Mutating a minibinder against an Actinomycetes prevent-host-death protein

The starting design was a four-helix, 71-residue minibinder modelled against the C-terminal region of a prevent-host-death protein from an Actinomycetes bacterium. All structures and binding outcomes here were computed, and none was measured.

Target sequence: MSRITVTIPSSDLSRNPAKAFGLAEESPVRLTRRDGQDLVLMSEQDDNAREELLRLAAELIAVAVDDQGTLVERMVQRFSWMLALDEKAQVACTADLIRSARASFSTGARPLLLSTLDSWRETAEAIALGLDKVPVDWLDEPERVERP

Starting binder: SYERFYKILMSKSPTELARKFKIKLLQEHGIAVLLSEVVEAFEELQKLARETGDPEEVYQAFLEIYDRFKR

Structure prediction before any mutation:
Amino acid sequence: MSRITVTIPSSDLSRNPAKAFGLAEESPVRLTRRDGQDLVLMSEQDDNAREELLRLAAELIAVAVDDQGTLVERMVQRFSWMLALDEKAQVACTADLIRSARASFSTGARPLLLSTLDSWRETAEAIALGLDKVPVDWLDEPERVERP
Amino acid sequence: SYERFYKILMSKSPTELARKFKIKLLQEHGIAVLLSEVVEAFEELQKLARETGDPEEVYQAFLEIYDRFKR
């Protein structure tokens, strides 16, 4: 996860806390001190996202080093919400998570893995709530309107 | 009809619409999208519906949303 590094002295935080808080809400801010280590000011949301990304990396490594069962079976064992998905969707979810993990860690810049995980988990949760069994009363089939 | 879509759109919360739309995308295209992004799109669509009262215009806007997410 790449950070946009804005560096301000701690005196700027004291003089204008609202500006420093606004900067930290956008991206992590480095605070310099006369006598001490540099500190980082960041939102709780950014801190939680960093921790969640590390935990997800550990889960994916565990899946990769496990030699029992197929890859999809090992993914479902670790991400049990995938049980709500059918086999075709489980395969798609696995591929998306692996691809996004490679992108997130190789670039260091993007929480793509987290958004991919949230997208699939939200879908699985909706299915678990039975929303896949409730008719969606949409006007005509949308894909037919796409073709002139 | 466009009026049927308009009635359904205006009768449900953006979150309920978004969750059903997510399932439709999964079933038709095998993709998953963020709920928050879909909720935001349906909130904007409902706003357009309130501002215009034009079911056909609203349906065309929905098709643009559908195309955006299915990619």

Binder helix 2 and the following loop lay along the target's helical stretch from Ser115 to Asp132, while helices 1 and 4 met the target's tail around Trp138 and Pro142. Below, residues numbered up to 71 are the binder's, and all higher numbers are the target's.

1. The first step was p.Arg4Gln/p.Leu35Ile/p.Lys70Phe. Arg4 had formed a salt bridge with target Asp137, Leu35 had met Glu122 through packing and a backbone hydrogen bond, and Lys70 had no regular partner. Predicted binding dropped sharply from the start. The variant could not be placed reliably, so the cause remained open.

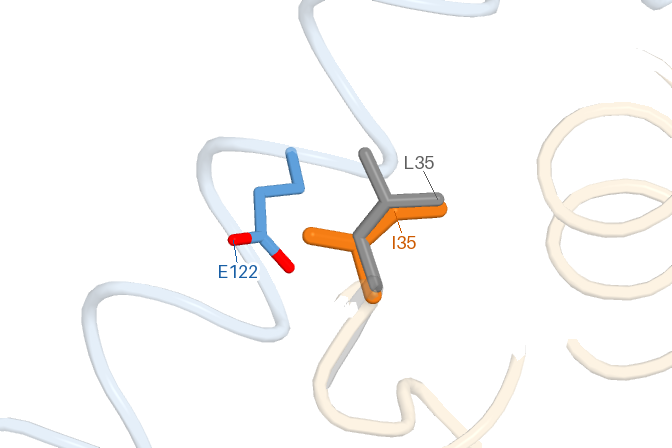
p.Leu35Ile overlaid on the earlier pose near target Glu122, with the old side chain gray, the new one orange and the target blue. Only one of the repeated predictions is pictured each time, with dashes for its possible hydrogen bonds; the discussion ignores those that don't recur across predictions.

2. In p.Ser1Phe/p.Lys20Phe/p.Ile23Trp, aromatics replaced the free Ser1, Lys20 on target Val134 and Val136, and Ile23 among Ala126, Ile127, Leu131 and Asp132. This lowered predicted affinity. The new pose was uncertain, but tryptophan may have been too large for the isoleucine's niche.

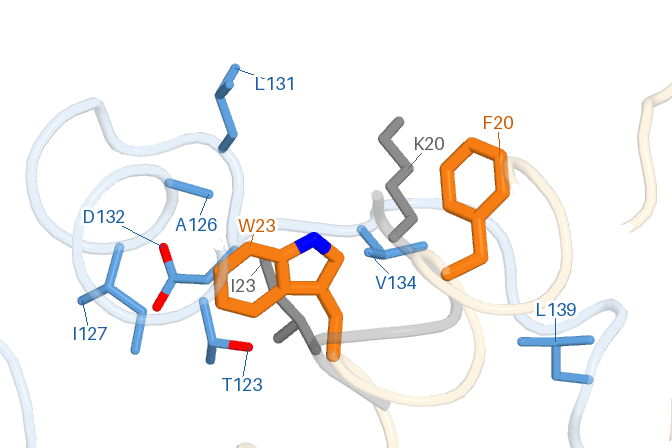
p.Ile23Trp/p.Lys20Phe with target Ala126, Ile127, Leu131 and Val134.

3. Next came p.Lys22His/p.Lys24Ile/p.Lys70Asn. Only Lys22 had steadily engaged the target, with a salt bridge to Glu122 and hydrogen bonds to Thr123 and the Ser119 backbone. The modelled interaction lost much strength against the best design so far. No dependable pose showed which mutation mattered.

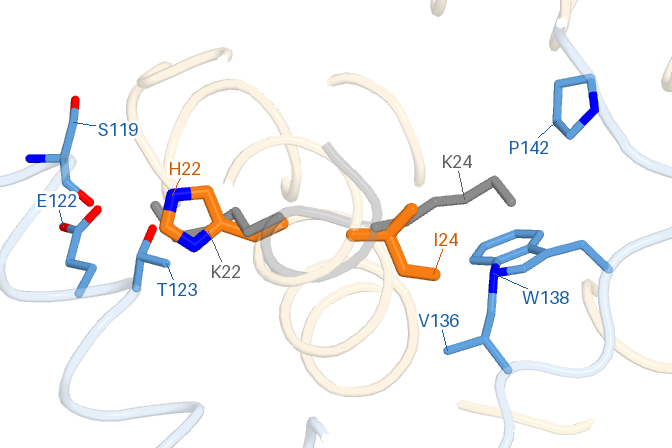
p.Lys22His/p.Lys24Ile overlaid on the earlier pose, with target Ser119, Glu122, Thr123 and Trp138.

4. The set p.Arg4Phe/p.Lys22Pro/p.Glu28Leu/p.Lys70Pro replaced the salt-bridge partners of target Asp137 and Glu122, an acid near Glu143, and the unengaged Lys70. It produced a large loss in computed binding. Contacts were unresolved, though proline, lacking a backbone amide hydrogen, plausibly disrupted the helices.

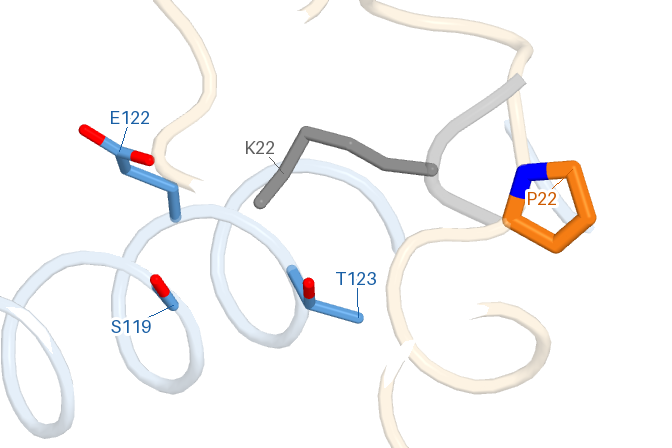
p.Lys22Pro overlaid on the earlier pose, with target Ser119, Glu122 and Thr123.

5. Before p.Phe5His/p.Phe21Asp/p.Gln27Phe/p.Phe42His, Phe5 had rested on target Trp138, Phe42 had grazed it, Gln27 had grazed Asp132, and Phe21 had no lasting contact. The expected effect on affinity was strongly detrimental. No clear pose emerged, but making three phenylalanines polar may have weakened the binder's own core.

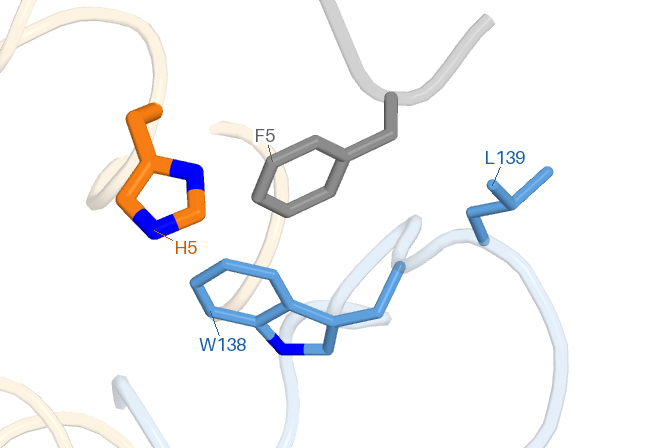
p.Phe5His overlaid on the earlier pose, with target Trp138 and Leu139.

6. With p.Leu26Tyr/p.Glu28Tyr/p.Leu34Ser/p.Phe62Val, the changes fell on Leu26 against target Trp120 and Thr123, Glu28 near Glu143, Leu34 against Ser115 and Asp118, and Phe62 against Pro142. Predicted binding fell steeply. The placement was doubtful, leaving crowding at 26 and lost packing at 34 or 62 as possibilities.

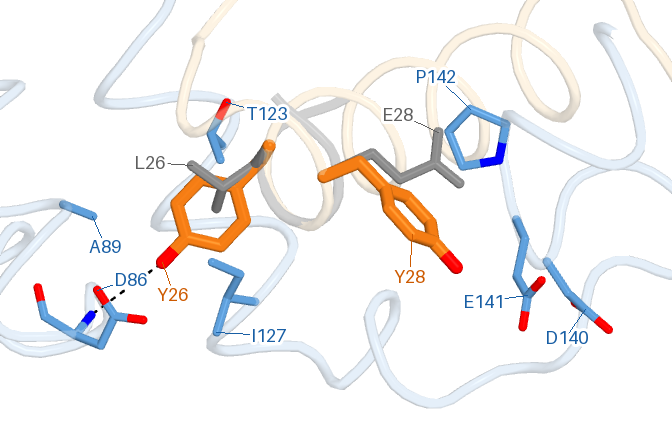
p.Leu26Tyr/p.Glu28Tyr with target Ala89, Thr123, Ile127 and Glu141.

7. The mutations p.Ser1Arg/p.Ala32Gly/p.Leu34Glu altered the free N-terminus and the loop, where Ala32 had touched target Ser119 and Trp120, and Leu34 had touched Ser115 and Asp118. They greatly lowered modelled affinity. The geometry was unsettled, but glycine could have loosened the loop, and glutamate could have repelled Asp118.

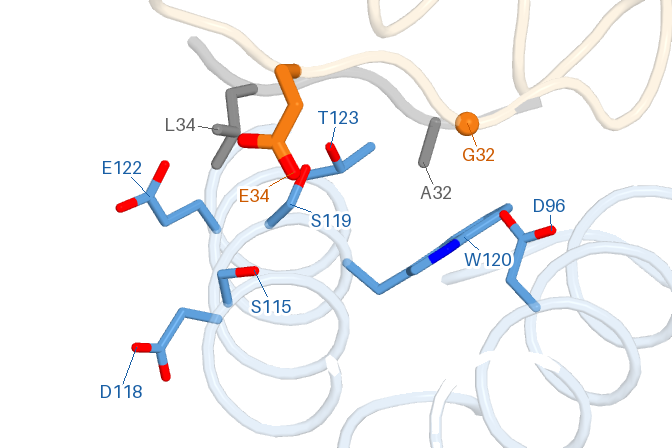
p.Leu34Glu/p.Ala32Gly with target Ser115, Asp118, Ser119 and Trp120.

8. In p.Arg4Thr/p.Ile8Tyr/p.Leu34Phe/p.Tyr66Arg, the partner of target Asp137 and the leucine on Ser115 and Asp118 changed again, along with Ile8 and Tyr66, which had skimmed Trp138 and Glu143 respectively. The predicted interaction was far weaker than in the best design so far. There were no trustworthy contacts to explain it.

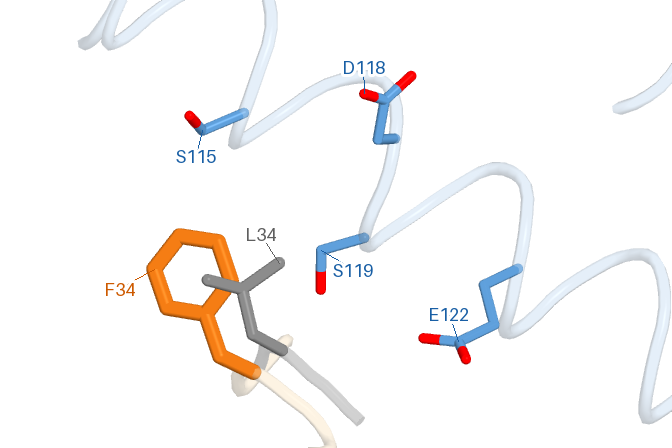
p.Leu34Phe with target Ser115, Asp118, Ser119 and Glu122.

9. Before p.Arg19Val/p.Lys24Leu/p.Ala32Asn, Arg19 had leaned on target Leu131, Lys24 had lacked a steady partner, and Ala32 had sat against Ser119 and Trp120. The combination produced a large predicted loss in binding. Its pose was unclear, although asparagine may not have fitted where a methyl group had.

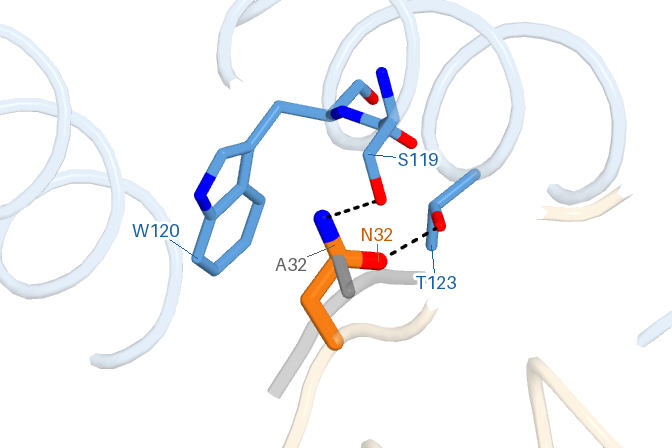
p.Ala32Asn with target Ser119, Trp120 and Thr123.

10. The step p.Lys24Met/p.Leu26Met/p.Leu34Lys exchanged the unpartnered Lys24, the leucine on target Trp120 and Thr123, and the leucine on Ser115 and Asp118. Its computed effect on affinity was highly detrimental. New contacts could not be assigned, but lysine may have replaced the compact packing of Leu34 poorly.

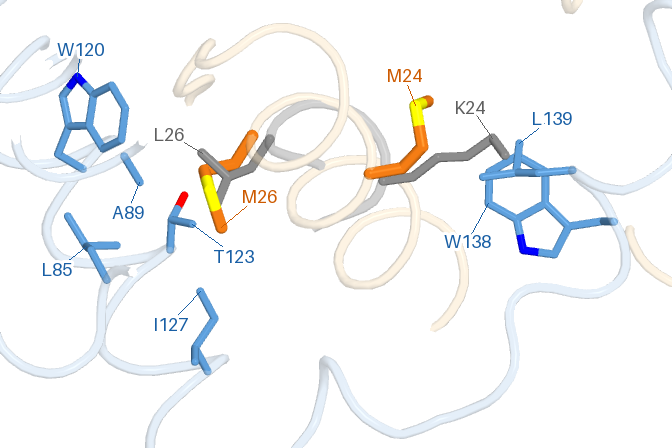
p.Leu26Met/p.Lys24Met with target Trp120, Thr123, Trp138 and Leu139.

11. Then came p.Ser1Asp/p.Arg4Lys/p.Lys24Arg/p.Tyr59Phe. Of these positions, Arg4 had paired with target Asp137, and Tyr59 had touched Val145 and hydrogen-bonded to the Leu139 backbone. Modelled binding dropped heavily. With no firm pose, these mostly conservative changes offered no clear explanation.

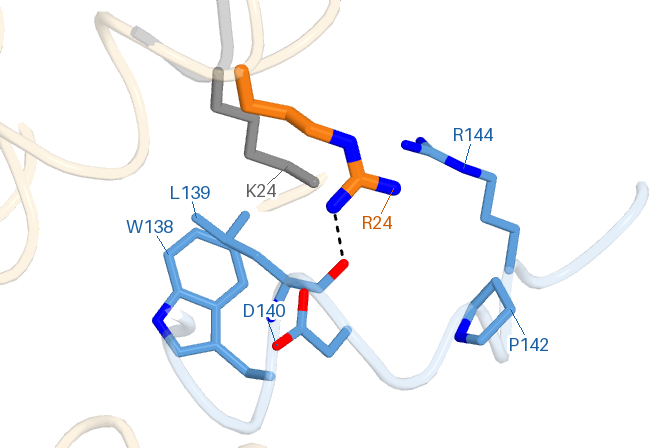
p.Lys24Arg with target Trp138, Leu139, Asp140 and Pro142.

12. The set p.Leu26Phe/p.Tyr66Leu/p.Lys70Arg changed the leucine on target Trp120 and Thr123, a tyrosine just reaching Glu143, and the free Lys70. It lowered predicted affinity. The arrangement was uncertain, but a rigid ring at 26 may have crowded the target helix.

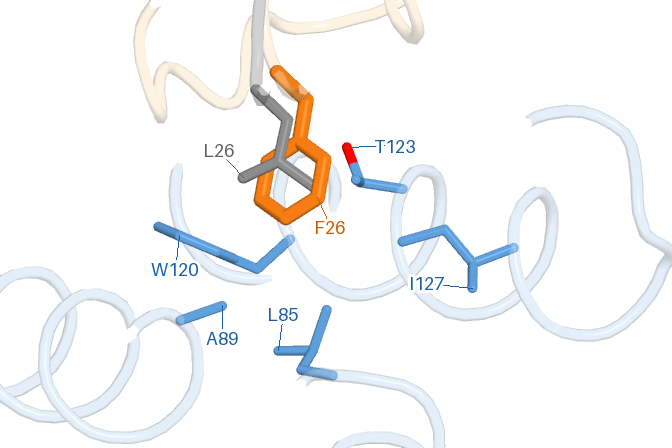
p.Leu26Phe with target Leu85, Ala89, Trp120 and Thr123.

13. Before p.Ser1Asp/p.Ile8Glu/p.Lys20Arg/p.Leu35Asn, Ser1 had been free, Ile8 had brushed target Trp138, Lys20 had lain on Val134 and Val136, and Leu35 had met Glu122. The computed interaction lost strength against the best design so far. No reliable pose resulted, though the added polarity may have suited the tail's nonpolar residues poorly.

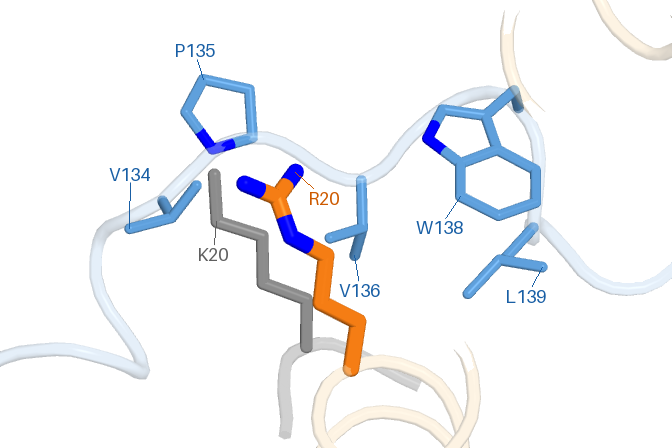
p.Lys20Arg with target Val134, Pro135, Val136 and Trp138.

14. The mutations p.Ser1Phe/p.Tyr2Leu/p.Lys24Met involved only residues without persistent target contacts. They produced a loss in predicted binding. The variant's placement was ambiguous, and the earlier contacts did not account for the result.

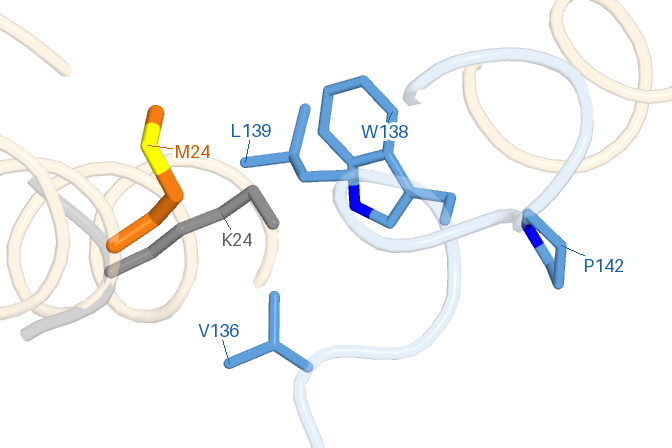
p.Lys24Met with target Val136, Trp138, Leu139 and Pro142.

15. In p.Lys22Gln/p.Leu26Ala/p.Phe62Tyr, the changes fell on the lysine bonded to target Ser119, Glu122 and Thr123, the leucine on Trp120 and Thr123, and the phenylalanine on Pro142. The expected effect on affinity was strongly beneficial, and all three were carried forward. In a shifted pose, Gln22 hydrogen-bonded to Glu122, Ala26 still touched Trp120, and Tyr62 rested on Leu139. Arg19 gained packing on Ala126 and a hydrogen bond to the Glu122 backbone, and Lys24 bonded to the Leu139 backbone. Leu34 lost its backbone bond to Ser119, and Leu35 its packing on Glu122. A smaller residue at 26 may have let helix 2 settle differently, but no mutation was tested alone.

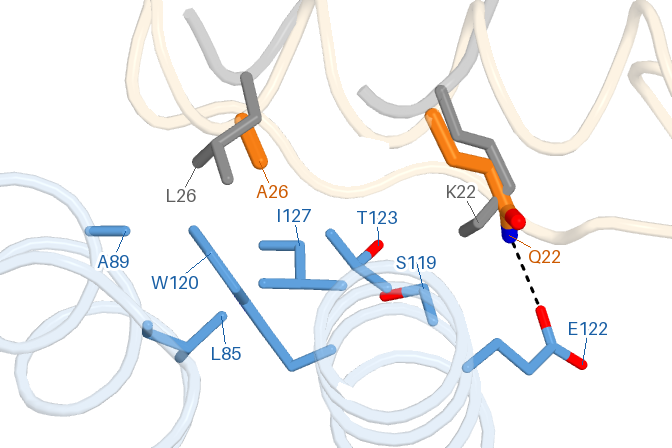
p.Lys22Gln/p.Leu26Ala with target Ser119, Trp120, Glu122 and Thr123.

16. On this new background came p.Lys24Met/p.Ala26Val/p.His29Leu/p.Ala32Lys. Lys24 had engaged target Leu139 and Asp140, both alanines had touched Trp120, and His29 had grazed Lys88 and Glu141. Predicted binding dropped sharply. The contacts were indeterminate, but larger side chains beside Trp120 may have prevented a close approach.

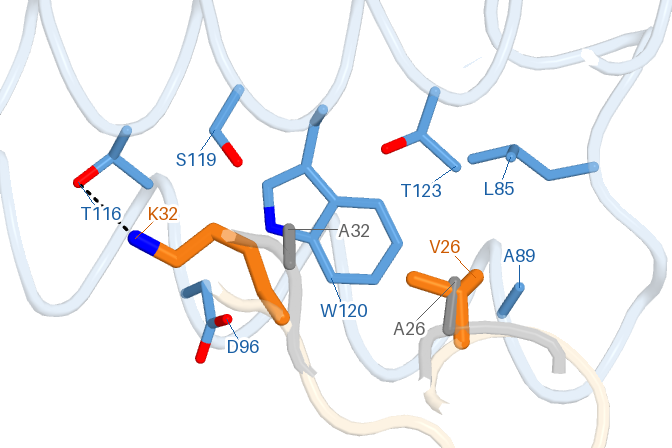
p.Ala32Lys/p.Ala26Val with target Asp96, Ser119, Trp120 and Thr123.

17. The step p.Phe21Val/p.Gln22Lys/p.His29Tyr/p.Leu34Thr altered Phe21, by now on target Leu139, Gln22 at Glu122, the peripheral His29, and Leu34 on Ser115, Asp118 and Ser119. It greatly lowered computed affinity. No convincing pose emerged. Reduced packing at 21 or 34 was plausible, and the return to Lys22 could not be judged separately.

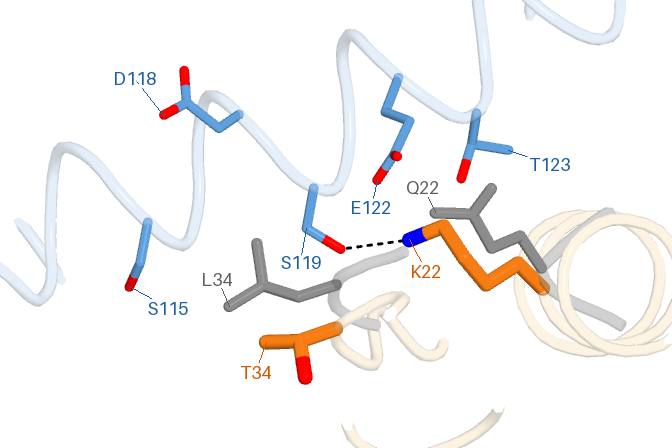
p.Gln22Lys/p.Leu34Thr with target Ser115, Asp118, Ser119 and Glu122.

18. Before p.Arg4Asn/p.Leu17Arg/p.Gln27Asn/p.Glu28Leu, Arg4 had paired with target Asp137, Leu17 had touched Trp138, Gln27 had made glancing contacts including Ile127, and Glu28 had sat near Glu141 with a backbone hydrogen bond to Lys88. The modelled interaction was much weaker than in the best design so far. Its geometry was unresolved, though a charge at 17 may have disturbed nonpolar packing near Trp138.

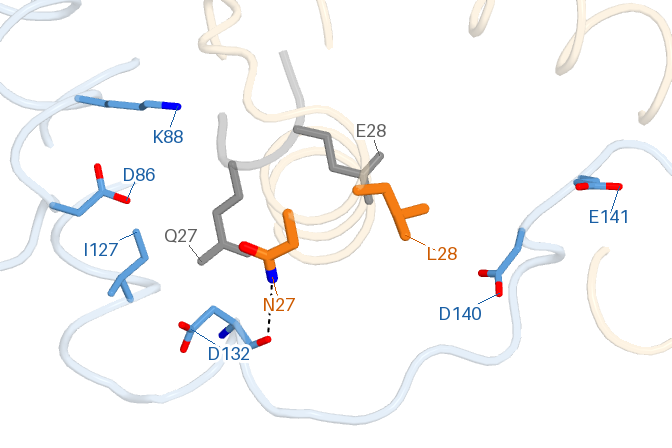
p.Gln27Asn/p.Glu28Leu with target Lys88, Ile127, Asp132 and Glu141.

19. The set p.Arg4Leu/p.Lys20Leu/p.Tyr59Asp/p.Leu63Val replaced the partner of target Asp137, the lysine on Val134 and Val136, a tyrosine now only skimming Pro142 and Glu143, and the leucine on Pro142. It produced a gain in predicted binding, and all four were kept. Leu20 spanned Leu131, Val134, Val136 and Trp138, Asp59 met Leu139, Val63 stayed on Pro142, and Leu4 hardly reached Asp137. Phe5 gained contact with Leu139 and Phe21 with Trp138, while Ile8 moved from Trp138 to Val136. Leu17 left Trp138, and Lys24 lost its bond to Leu139. Leucine probably suited the nonpolar patch better than lysine, although its contribution was not isolated.

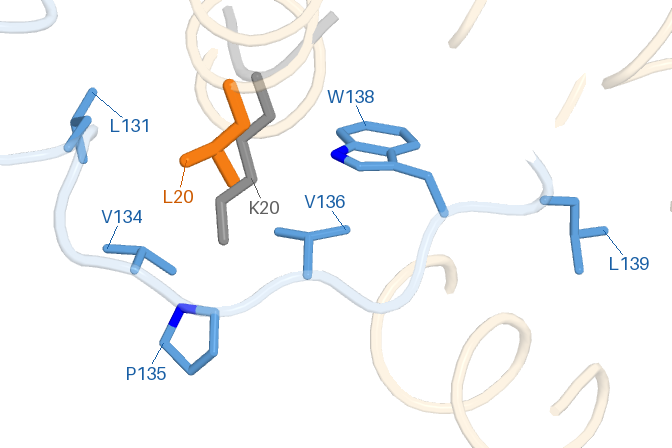
p.Lys20Leu with target Leu131, Val134, Val136 and Trp138.

The best design overall combined steps 15 and 19, giving p.Arg4Leu/p.Lys20Leu/p.Lys22Gln/p.Leu26Ala/p.Tyr59Asp/p.Phe62Tyr/p.Leu63Val. It was predicted to bind far better than the start, with a confidently modelled interface.

Final binder: SYELFYKILMSKSPTELARLFQIKLAQEHGIAVLLSEVVEAFEELQKLARETGDPEEVDQAYVEIYDRFKR

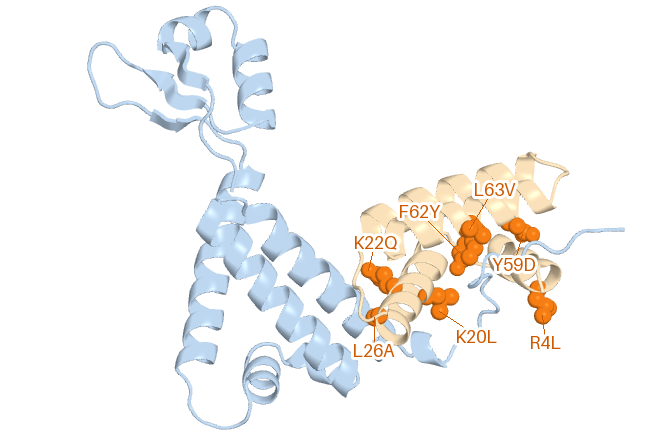
The whole final complex, with the target pale blue, the binder pale orange and side chains that differ from the start as orange spheres.

As for what this target wants, the predictions favored nonpolar coverage of the end of its helical stretch and its tail. Binder Leu20 and Ile23 supplied aliphatic side chains to the patch running from target Ala126 to Trp138. Aromatics at binder positions 5, 21, 42 and 62 gathered around target Trp138, and Val63 covered Pro142.

Along the target helix, the favored design had alanines at 26 and 32 beside Trp120 and leucine at 34 against Ser115, Asp118 and Ser119. Binder Arg19, Gln22 and Leu35 hydrogen-bonded with target Glu122, while Lys24 formed a salt bridge with Asp140 in the tail. Neither starting salt bridge had to be retained.

The predictions argued against bulkier residues at 23, 26 or 32, replacing Leu34, proline within the helices, and polar substitutions in the aromatic cluster. Every step changed several residues, so these preferences remain inferences from combinations.